Edits to an antibody Fv against a thioredoxin domain-containing protein

The target is a thioredoxin domain-containing protein from the fungal family Filobasidiaceae. Its site combines a strand, the following loop and neighboring helices.

Target sequence: MSPFRHAFQTATNASKIGARRLHASARTLEYYPAVDAKTFTKQVENGSGIVLVDFYATWCNPCKMLTPILKKVAEQKNVDLVTVDVDENSEIAAKYQIRAMPTVIAFKDGKQVNQFMGALPEPHVKKFVEGL

Starting Fv: VH: QVQLQQPGTELVNPGASLKMSCKTSGYTFTSYLMHWVKQTPGQGLEWIGAIFPGIGTASYSQKFKGKATLTTDTSSSTAYMQLSSLTSEDSAVYYCARLDGTTDEYWGQGTSVTVSS VL: QIVLTQSPSSLAVSVGEKVTLSCKSSQSLYSSDVGANFLAWYQQKSGRSPKLLLHWASKRASGVPDRFTGSGSGTDFTLTISSVKAEDLAVYYCQQFLDDTQTFGGGTKLEIK

The two are predicted to dock like this:
């Protein structure tokens, strides 16, 4: 397993490879930017806990404003964040019927439980996550 | 075509409660935060609160806690605001609005509430 | 409580003139995490609901003419109309959306001579 040094601090190992998240320690935020279909399936559809999925496009200015807000809220609320470029993942975008940018879908234990659309301010994004 | 439809006028007695509607169409009601805004002549716009219809959670301006209650009916795609213990200070136009941080925001036409003695 | 103070409260100008409207915030509306200011400008014509002009202080909403520009950062913000048209007769509001109070300014009434 390659560390995700580009996304988060290490871990390395520590138990570098084999001890990750098996202990009763505080959960570490996992951030998966610009995923492909394989990673999406593994981390979202087959994942556990709450995962926020940020559907964006590189030409979407409101998406650029929302992503930093999502990163901050996900960290504060200790939930995972996955971002999906809809132009590079048209099959995923079609599966979830993405019709507006940005769209955020919340998954809980691999199941879609709620969503919102638009570049909402931090207090409203916090309220959304708190209600999951 | 996104539409937020509100009743045009409401005449109510002081002390009463009023529940006003915002009936939506043309978009996924549960996916967008719904806001409520009060406008009085000469005092401009005041934010009342907002509700996530898909979750049912609401937030309120401190001034309107205890005065306004926000609810939704997802089966009819309708947001509601109830105002309690009405006084003449509650006479205003009340808007529902879908304010989502993008370039496409939508407002209802507003409900003109008159609290008469 | 974030307070927005707009000035002037009203003004009258001729068609073709440049107009500058001020919005001052009691607290900074800039977020370094986002790299943007949490301020919007609205136009409201008589008998109509408000219409978004600018979001994030300077980003024009869909269909808004380029004669409307927003500037400023932190606590001081400006809406500029570079060449006023008769259809610009309206009240203009600024709004902050940084915190959960979502405050509006008191508005500036623009009249056309």
């Amino acid at each position: 397993m390659s560390p995700f040094r580009h996304a988060f601090q290490t871990a390395t190992n520590a138990s570098k490879i084999g001890a990750r998240r098996l202990h009763a320690s505080a959960r570490t935020l996992e951030y998966y930017p610009a995923v492909d279909a394989k990673t999406f399936t593994k981390q979202v559809e087959n994942g556990s806990g709450i995962v926020l999925v940020d559907f964006y496009a590189t030409w979407c200015n409101p998406c650029k404003m929302l992503t930093p807000i999502l990163k901050k809220v996900a960290e504060q609320k200790n939930v995972d964040l996955v971002t999906v470029d809809v132009d590079e993942n048209s099959e995923i975008a079609a599966k979830y019927q993405i019709r507006a940018m940005p769209t955020v879908i919340a998954f809980k234990d691999g199941k879609q439980v709620n969503q919102f659309m638009g570049a909402l301010p931090e207090p409203h994004v916090k309220k959304f996550v708190e209600g999951l | 075509q996104v539409q937020l439809q509100q009743p045009g006028t409401e005449l109510v007695n002081p002390g009463a409660s009023l529940k006003m509607s915002c009936k939506t169409s043309g978009y996924t009601f549960t996916s967008y935060l719904m806001h409520w805004v009060k406008q009085t002549p000469g005092q401009g716009l005041e934010w009342i609160g907002a509700i996530f219809p898909g979750i049912g959670t609401a937030s309120y301006s401190q001034k309107f806690k205890g005065k306004a209650t926000l609810t939704t009916d997802t089966s009819s795609s309708t947001a509601y605001m109830q105002l309690s213990s009405l006084t003449s200070e509650d006479s205003a136009v009340y808007y529902c609005a879908r304010l989502d941080g993008t370039t496409d925001e939508y407002w209802g036409q507003g409900t003109s509430v008159t609290v008469s003695s | 409580q974030i307070v927005l103070t707009q000035s002037p409260s009203s003004l009258a100008v001729s068609v073709g003139e440049k107009v500058t409207l001020s919005c001052k915030s009691s607290q900074s509306l800039y977020s370094s995490d986002v790299g943007a200011n949490f301020l919007a400008w609205y136009q409201q014509k008589s008998g109509r609901s408000p219409k978004l002009l600018l979001h994030w202080a300077s980003k024009r909403a869909s269909g808004v003419p380029d004669r409307f520009t927003g500037s400023g950062s932190g606590t001081d913000f400006t809406l500029t109309i570079s060449s006023v048209k008769a259809e610009d007769l309206a009240v203009y509001y600024c709004q902050q959306f940084l915190d959960d109070t979502q405050t509006f300014g008191g508005g500036t009434k623009l009249e056309i001579k």

All structures, and all gains, losses and neutral effects, are computed rather than measured. Numbering is sequential along each chain. Binder residues are marked VH or VL, and unmarked residues belong to the target. Each mutant is compared with the working design, the best so far.

Combining VH G54M with VH D100T greatly weakens predicted binding. In the starting design, VH G54 hydrogen-bonds through its backbone to N114, while VH D100 rests on G118 and bonds backbone to backbone with A119. The mutant cannot be placed reliably, so neither edit can be singled out, and both are dropped.

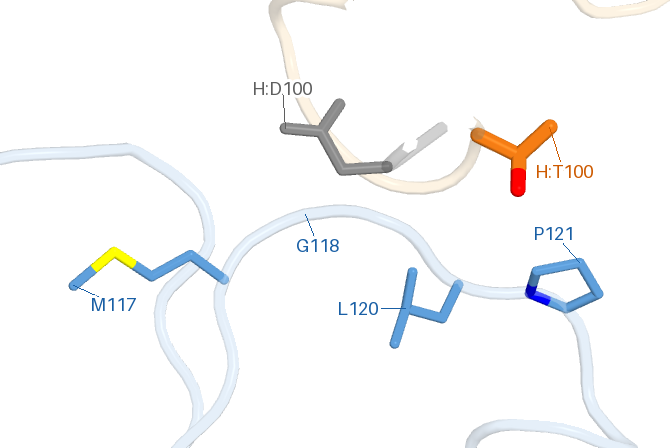
VH D100T overlaid on the earlier pose near M117, G118 and L120, with the old side chain gray, the new one orange and target residues blue. Throughout, dashed lines are the polar contacts of just the one model drawn; the text goes by what most predictions agree on, which may be fewer bonds.

With VH S31L and VH F52M in place, predicted binding falls sharply. VH S31 normally hydrogen-bonds to Q115 and the M117 backbone, and VH F52 lies against L120, H124, K127 and F128. No dependable complex emerges. Losing the ring from this largely hydrophobic patch may be costly, but the edits are not separated.

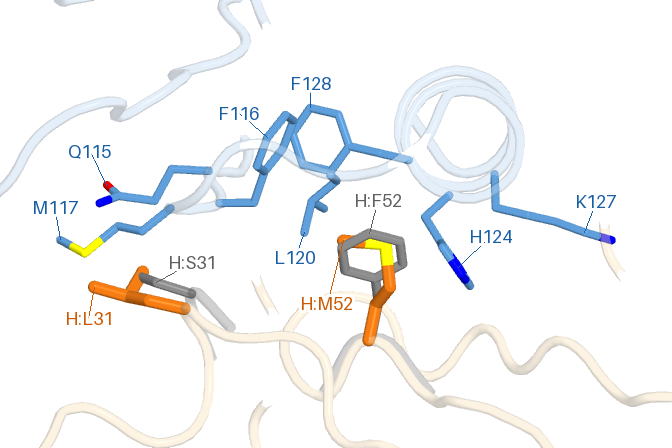
VH F52M and VH S31L with Q115, M117, L120, H124 and F128.

Consider VH D100G with VL V34Y. Predicted affinity is greatly lowered. The original residues contact G118 and A119, and M65 and I69, respectively, but the mutant's position is uncertain. Glycine may loosen CDR-H3, or tyrosine may crowd the target helix. The starting design stays.

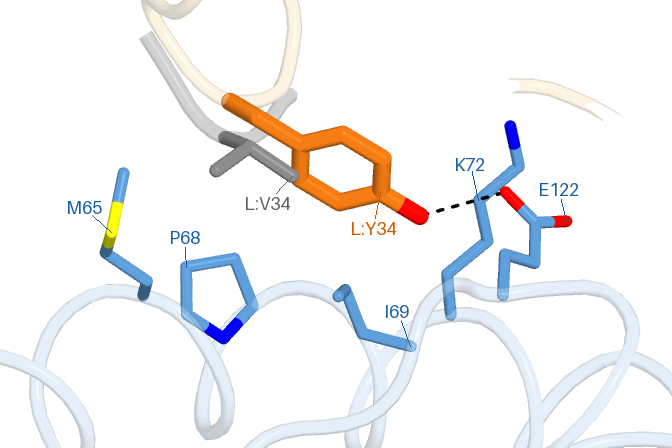
VL V34Y beside M65, P68 and I69.

For the mutant carrying VH T57S and VH A58T, predicted affinity is up. VH T57 only grazes K127 and G131, whereas the serine hydrogen-bonds to H124 and lies against K127, perhaps because shedding a methyl lets the hydroxyl approach. VH 58 remains peripheral. The pose shifts: VH S59 gains a hydrogen bond to H124, VH L33 reaches P121, and VH I55 trades G131 for K127, while VH F52 loses H124 and VH G54 its bond to N114. Both edits enter the working design.

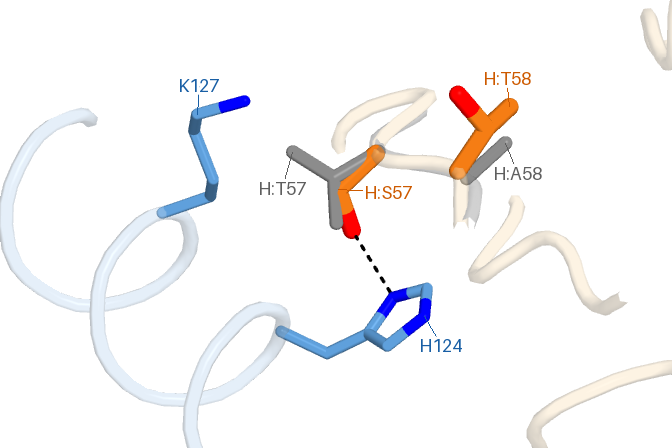
VH T57S and VH A58T near H124 and K127, with the old binder overlaid on the new pose.

Introducing VH S31G, VH Y32W and VH L33K severely weakens predicted binding. In the working design, the first two positions hold the strand around M117, and VH L33 covers L120, P121 and H124. The mutant has no reliable placement and is discarded. Burying lysine's charge on a mostly nonpolar surface is one possible cause.

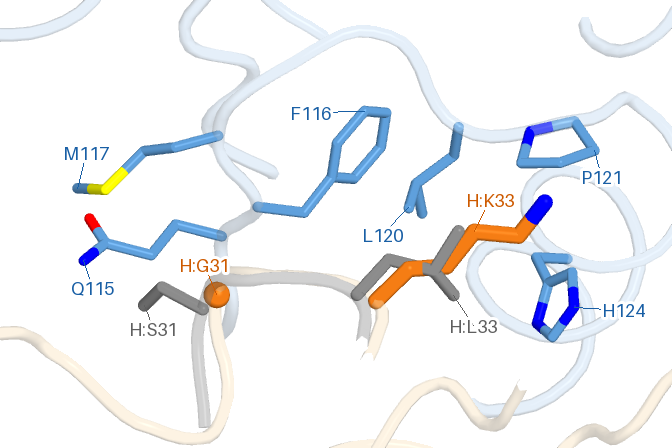
VH S31G and VH L33K overlaid on the earlier pose near M117, L120, P121 and H124.

With VH S31L, VH G101L and VL F38Y in place, predicted binding rises. VH L31 replaces the hydrogen bond to Q115 with packing and keeps its M117 contacts. VH G101 scarcely reaches P62, but leucine covers P62 and M65. VL 38 meets M65 with either ring. Added nonpolar contact plausibly explains the gain, and all three edits are kept. The earlier loss involving VH S31L now points toward its partner, VH F52M.

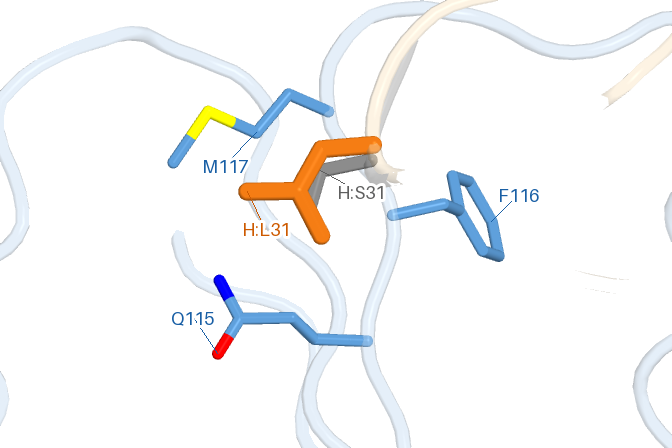
VH S31L beside Q115, F116 and M117.

Consider VH I55V, VL D33E and VL Q102L. Relative to the working design, predicted affinity is raised. Valine preserves the contacts with K127 and F128. The longer glutamate settles on P68, which aspartate only brushes, and VL 102 has no stable contact before or after. VH S57 adds packing and a backbone hydrogen bond to H124. The edits are carried forward together, their separate shares unknown.

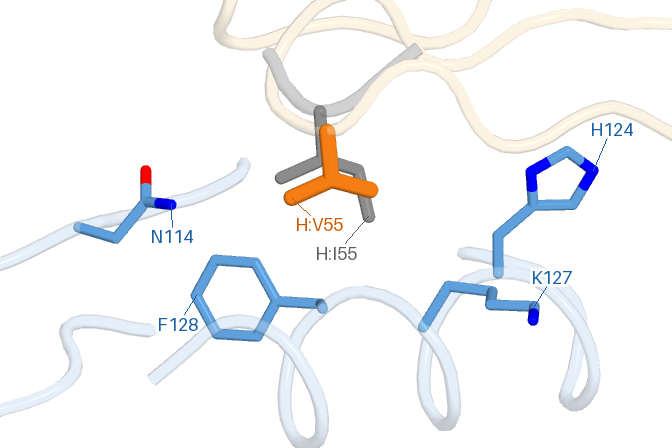
VH I55V with N114, H124, K127 and F128.

For VH F52L, VH T58I and VL F97M together, predicted affinity is far down. VH F52 by now sits against F116, L120 and H124, whereas leucine only skims the latter two. The other edited positions stay marginal, and VH S57 loses its backbone bond to H124. Leucine probably underfills the ring's space, and the set is dropped.

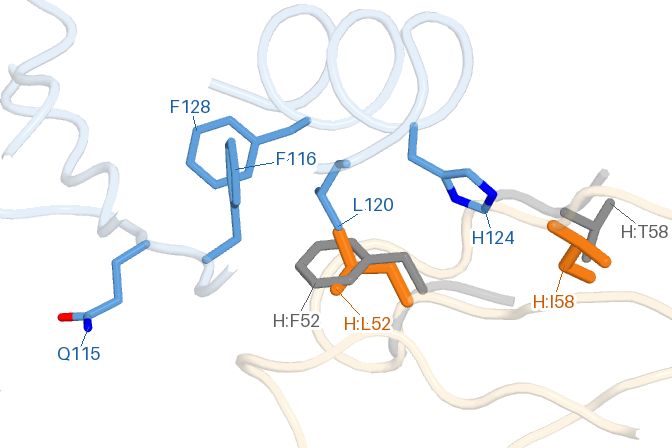
VH F52L and VH T58I with F116, L120 and H124.

The combination of VH A50S, VH I51N and VL D100S leaves predicted binding about unchanged. The new VH S50 hydroxyl hydrogen-bonds to H124, while VH 51 stays peripheral. However, H124 loses its bond with VH S59 and its backbone bond and packing with VH S57, and VL S100 largely withdraws from P121 and P123. Gains and losses may cancel. The working design stands.

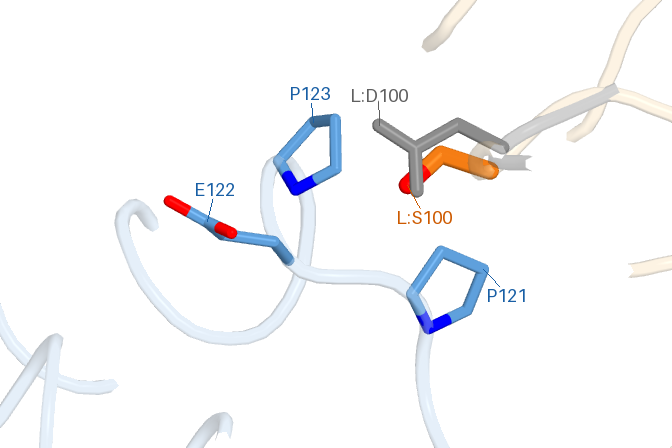
VL D100S beside P121, E122 and P123.

With VH L31K, VH T58P and VH L101I in place, predicted binding falls. Lysine keeps leucine's strand contacts, but VH I101 retains M65 without P62. VH P58 gains a backbone bond to K127, VH S57 switches its hydrogen bonding from H124 to K127, and VH V55 leaves K127. The new bonds apparently do not repay the losses, and the edits are not kept.

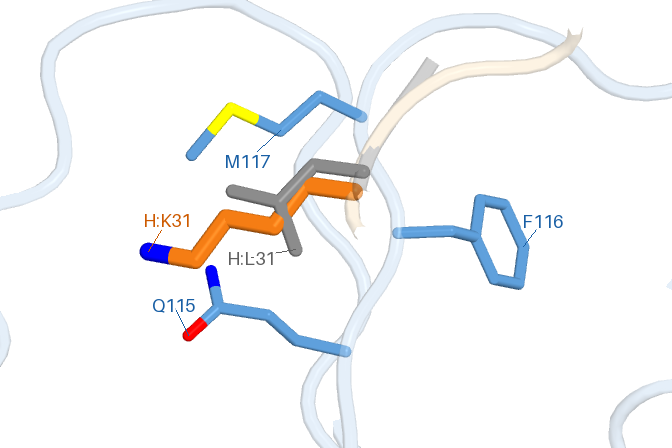
VH L31K beside Q115, F116 and M117.

Consider VH Y32D with VH S57F. Predicted affinity is steeply lowered. Aspartate puts a charge where tyrosine lies on M117, and phenylalanine replaces the small hydroxyl side chain that bonds to H124. Either could be responsible, since the mutant cannot be positioned with confidence. Neither is retained.

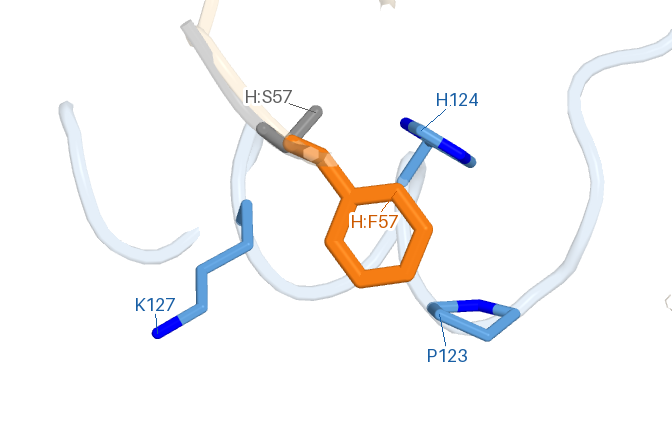
VH S57F overlaid on the earlier pose near P123, H124 and K127.

For the mutant with VH L33I, VH V55Y and VH S59T, predicted affinity is sharply down. VH I33 loses P121, VH Y55 keeps F128 but not K127, and VH T59 no longer bonds to H124. Elsewhere, VH D100 gains G118 and VL V34 loses N61. Altered branching and added bulk seem to spoil the fit around H124, and the mutant is rejected.

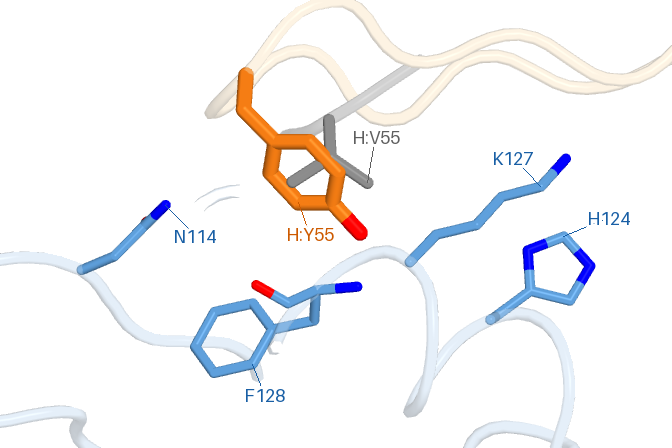
VH V55Y with N114, H124, K127 and F128.

Introducing VH L31V, VH F52V and VL D100H greatly weakens predicted binding. The replaced residues contact the strand, the patch around L120, and P121 and P123, respectively. No trustworthy pose shows what remains, although the loss fits the other removals of the VH F52 ring. The working design is unchanged.

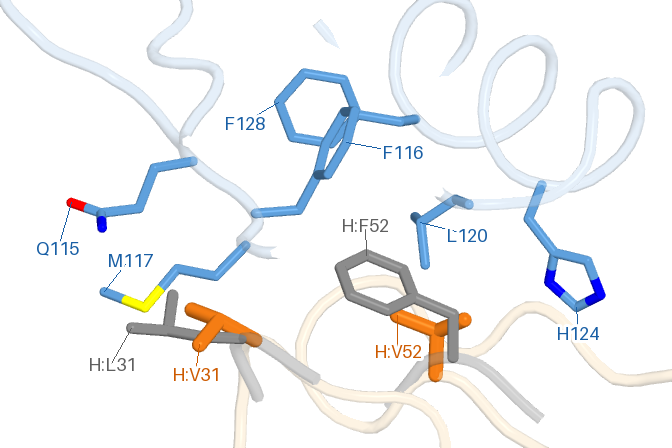
VH L31V and VH F52V with Q115, F116, M117, L120 and H124.

With VH L31F and VH L33F in place, predicted binding falls steeply. The leucines lie on Q115 and M117, and on L120, P121 and H124, respectively. A larger, rigid ring might overcrowd either position, but the mutant's placement is too uncertain to show which. The pair is dropped.

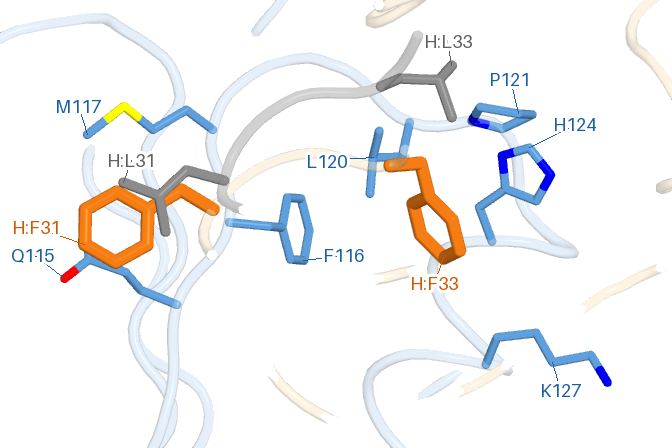
VH L31F and VH L33F with Q115, M117, L120, P121 and H124.

Consider VH Y32E, VH F52Y and VL E33F. Predicted affinity is greatly lowered. The edits replace the ring on M117 with an acid, add a hydroxyl to the ring facing F116 and L120, and enlarge the residue on P68. No reliable complex results, and none is kept. Polar groups may be poorly accommodated at the two VH positions.

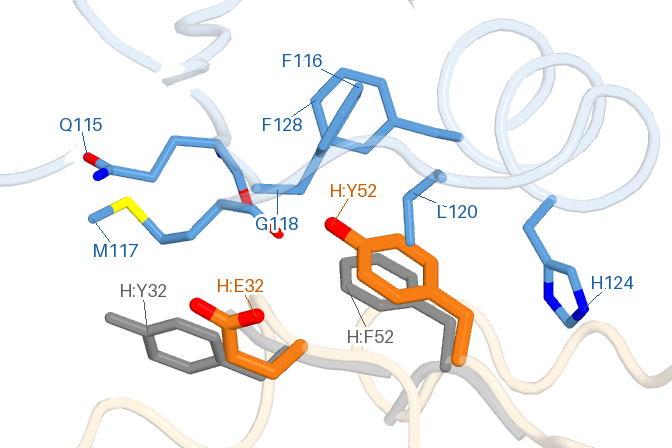
VH F52Y and VH Y32E overlaid on the earlier pose near F116, M117, L120 and H124.

For VH F52I with VH L101F, predicted affinity is far down. Isoleucine removes the flat aromatic face from F116, L120 and H124, while phenylalanine adds bulk where leucine meets P62 and M65. Without a dependable pose, either explanation remains tentative. Both edits are discarded.

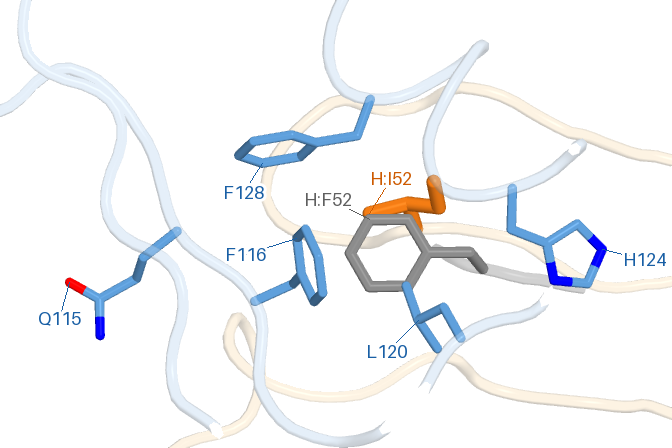
VH F52I with F116, L120, H124 and F128.

Pairing VH L31F with VH T58Q leaves predicted binding essentially unchanged. Phenylalanine keeps the packing on Q115 and M117 and the backbone bond to M117. VH 58 still only grazes H124, and VH S57 loses its backbone bond there. The working design stays. Because a ring is tolerated at VH 31, VH L33F is the likelier cause of the loss when both leucines become phenylalanine.

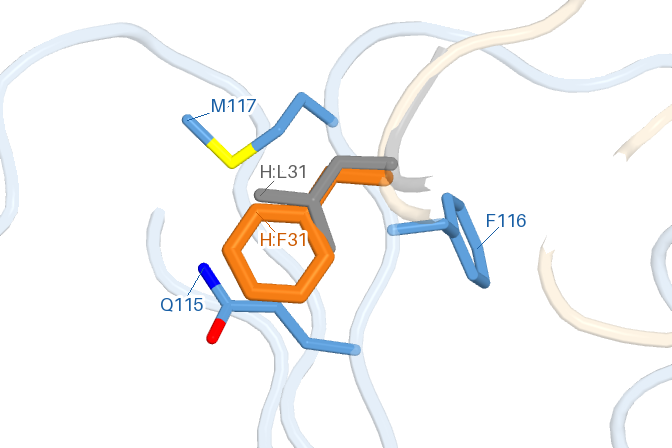
VH L31F beside Q115, F116 and M117.

The best design overall carries VH S31L, VH I55V, VH T57S, VH A58T and VH G101L, with VL D33E, VL F38Y and VL Q102L. Its predicted binding is far stronger than that of the start, and its interface is modelled with confidence.

Final Fv: VH: QVQLQQPGTELVNPGASLKMSCKTSGYTFTLYLMHWVKQTPGQGLEWIGAIFPGVGSTSYSQKFKGKATLTTDTSSSTAYMQLSSLTSEDSAVYYCARLDLTTDEYWGQGTSVTVSS VL: QIVLTQSPSSLAVSVGEKVTLSCKSSQSLYSSEVGANYLAWYQQKSGRSPKLLLHWASKRASGVPDRFTGSGSGTDFTLTISSVKAEDLAVYYCQQFLDDTLTFGGGTKLEIK

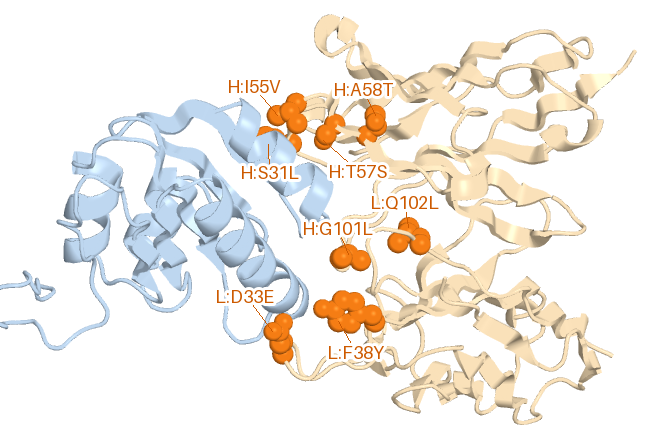
The final complex, with the target pale blue, the binder pale orange and side chains that differ from the start as orange spheres.

The predictions favor a closely fitted nonpolar surface with small hydroxyl side chains around H124. At its center are phenylalanine at VH 52, against F116, L120 and H124, and leucine at VH 33, against L120, P121 and H124. Serines at VH 57 and VH 59 hydrogen-bond to H124, and VH V55 covers K127 and F128. Along the strand, VH 31 accepts leucine or phenylalanine while keeping its backbone bond to M117, on which VH Y32 also rests. The helix bearing P62 and M65 suits leucine at VH 101, supported by VL V34, VL Y38 and VL W56. VL E33 meets P68, and VL D100 meets P121 and P123.

The predictions disfavor replacing VH F52 or VH L33, even conservatively, placing an acid at VH 32, and enlarging VH S57 or VH S59. Since every mutant combines edits, these preferences are inferences, best supported at VH 52 and VH 33, where every replacement tried accompanies a large predicted loss.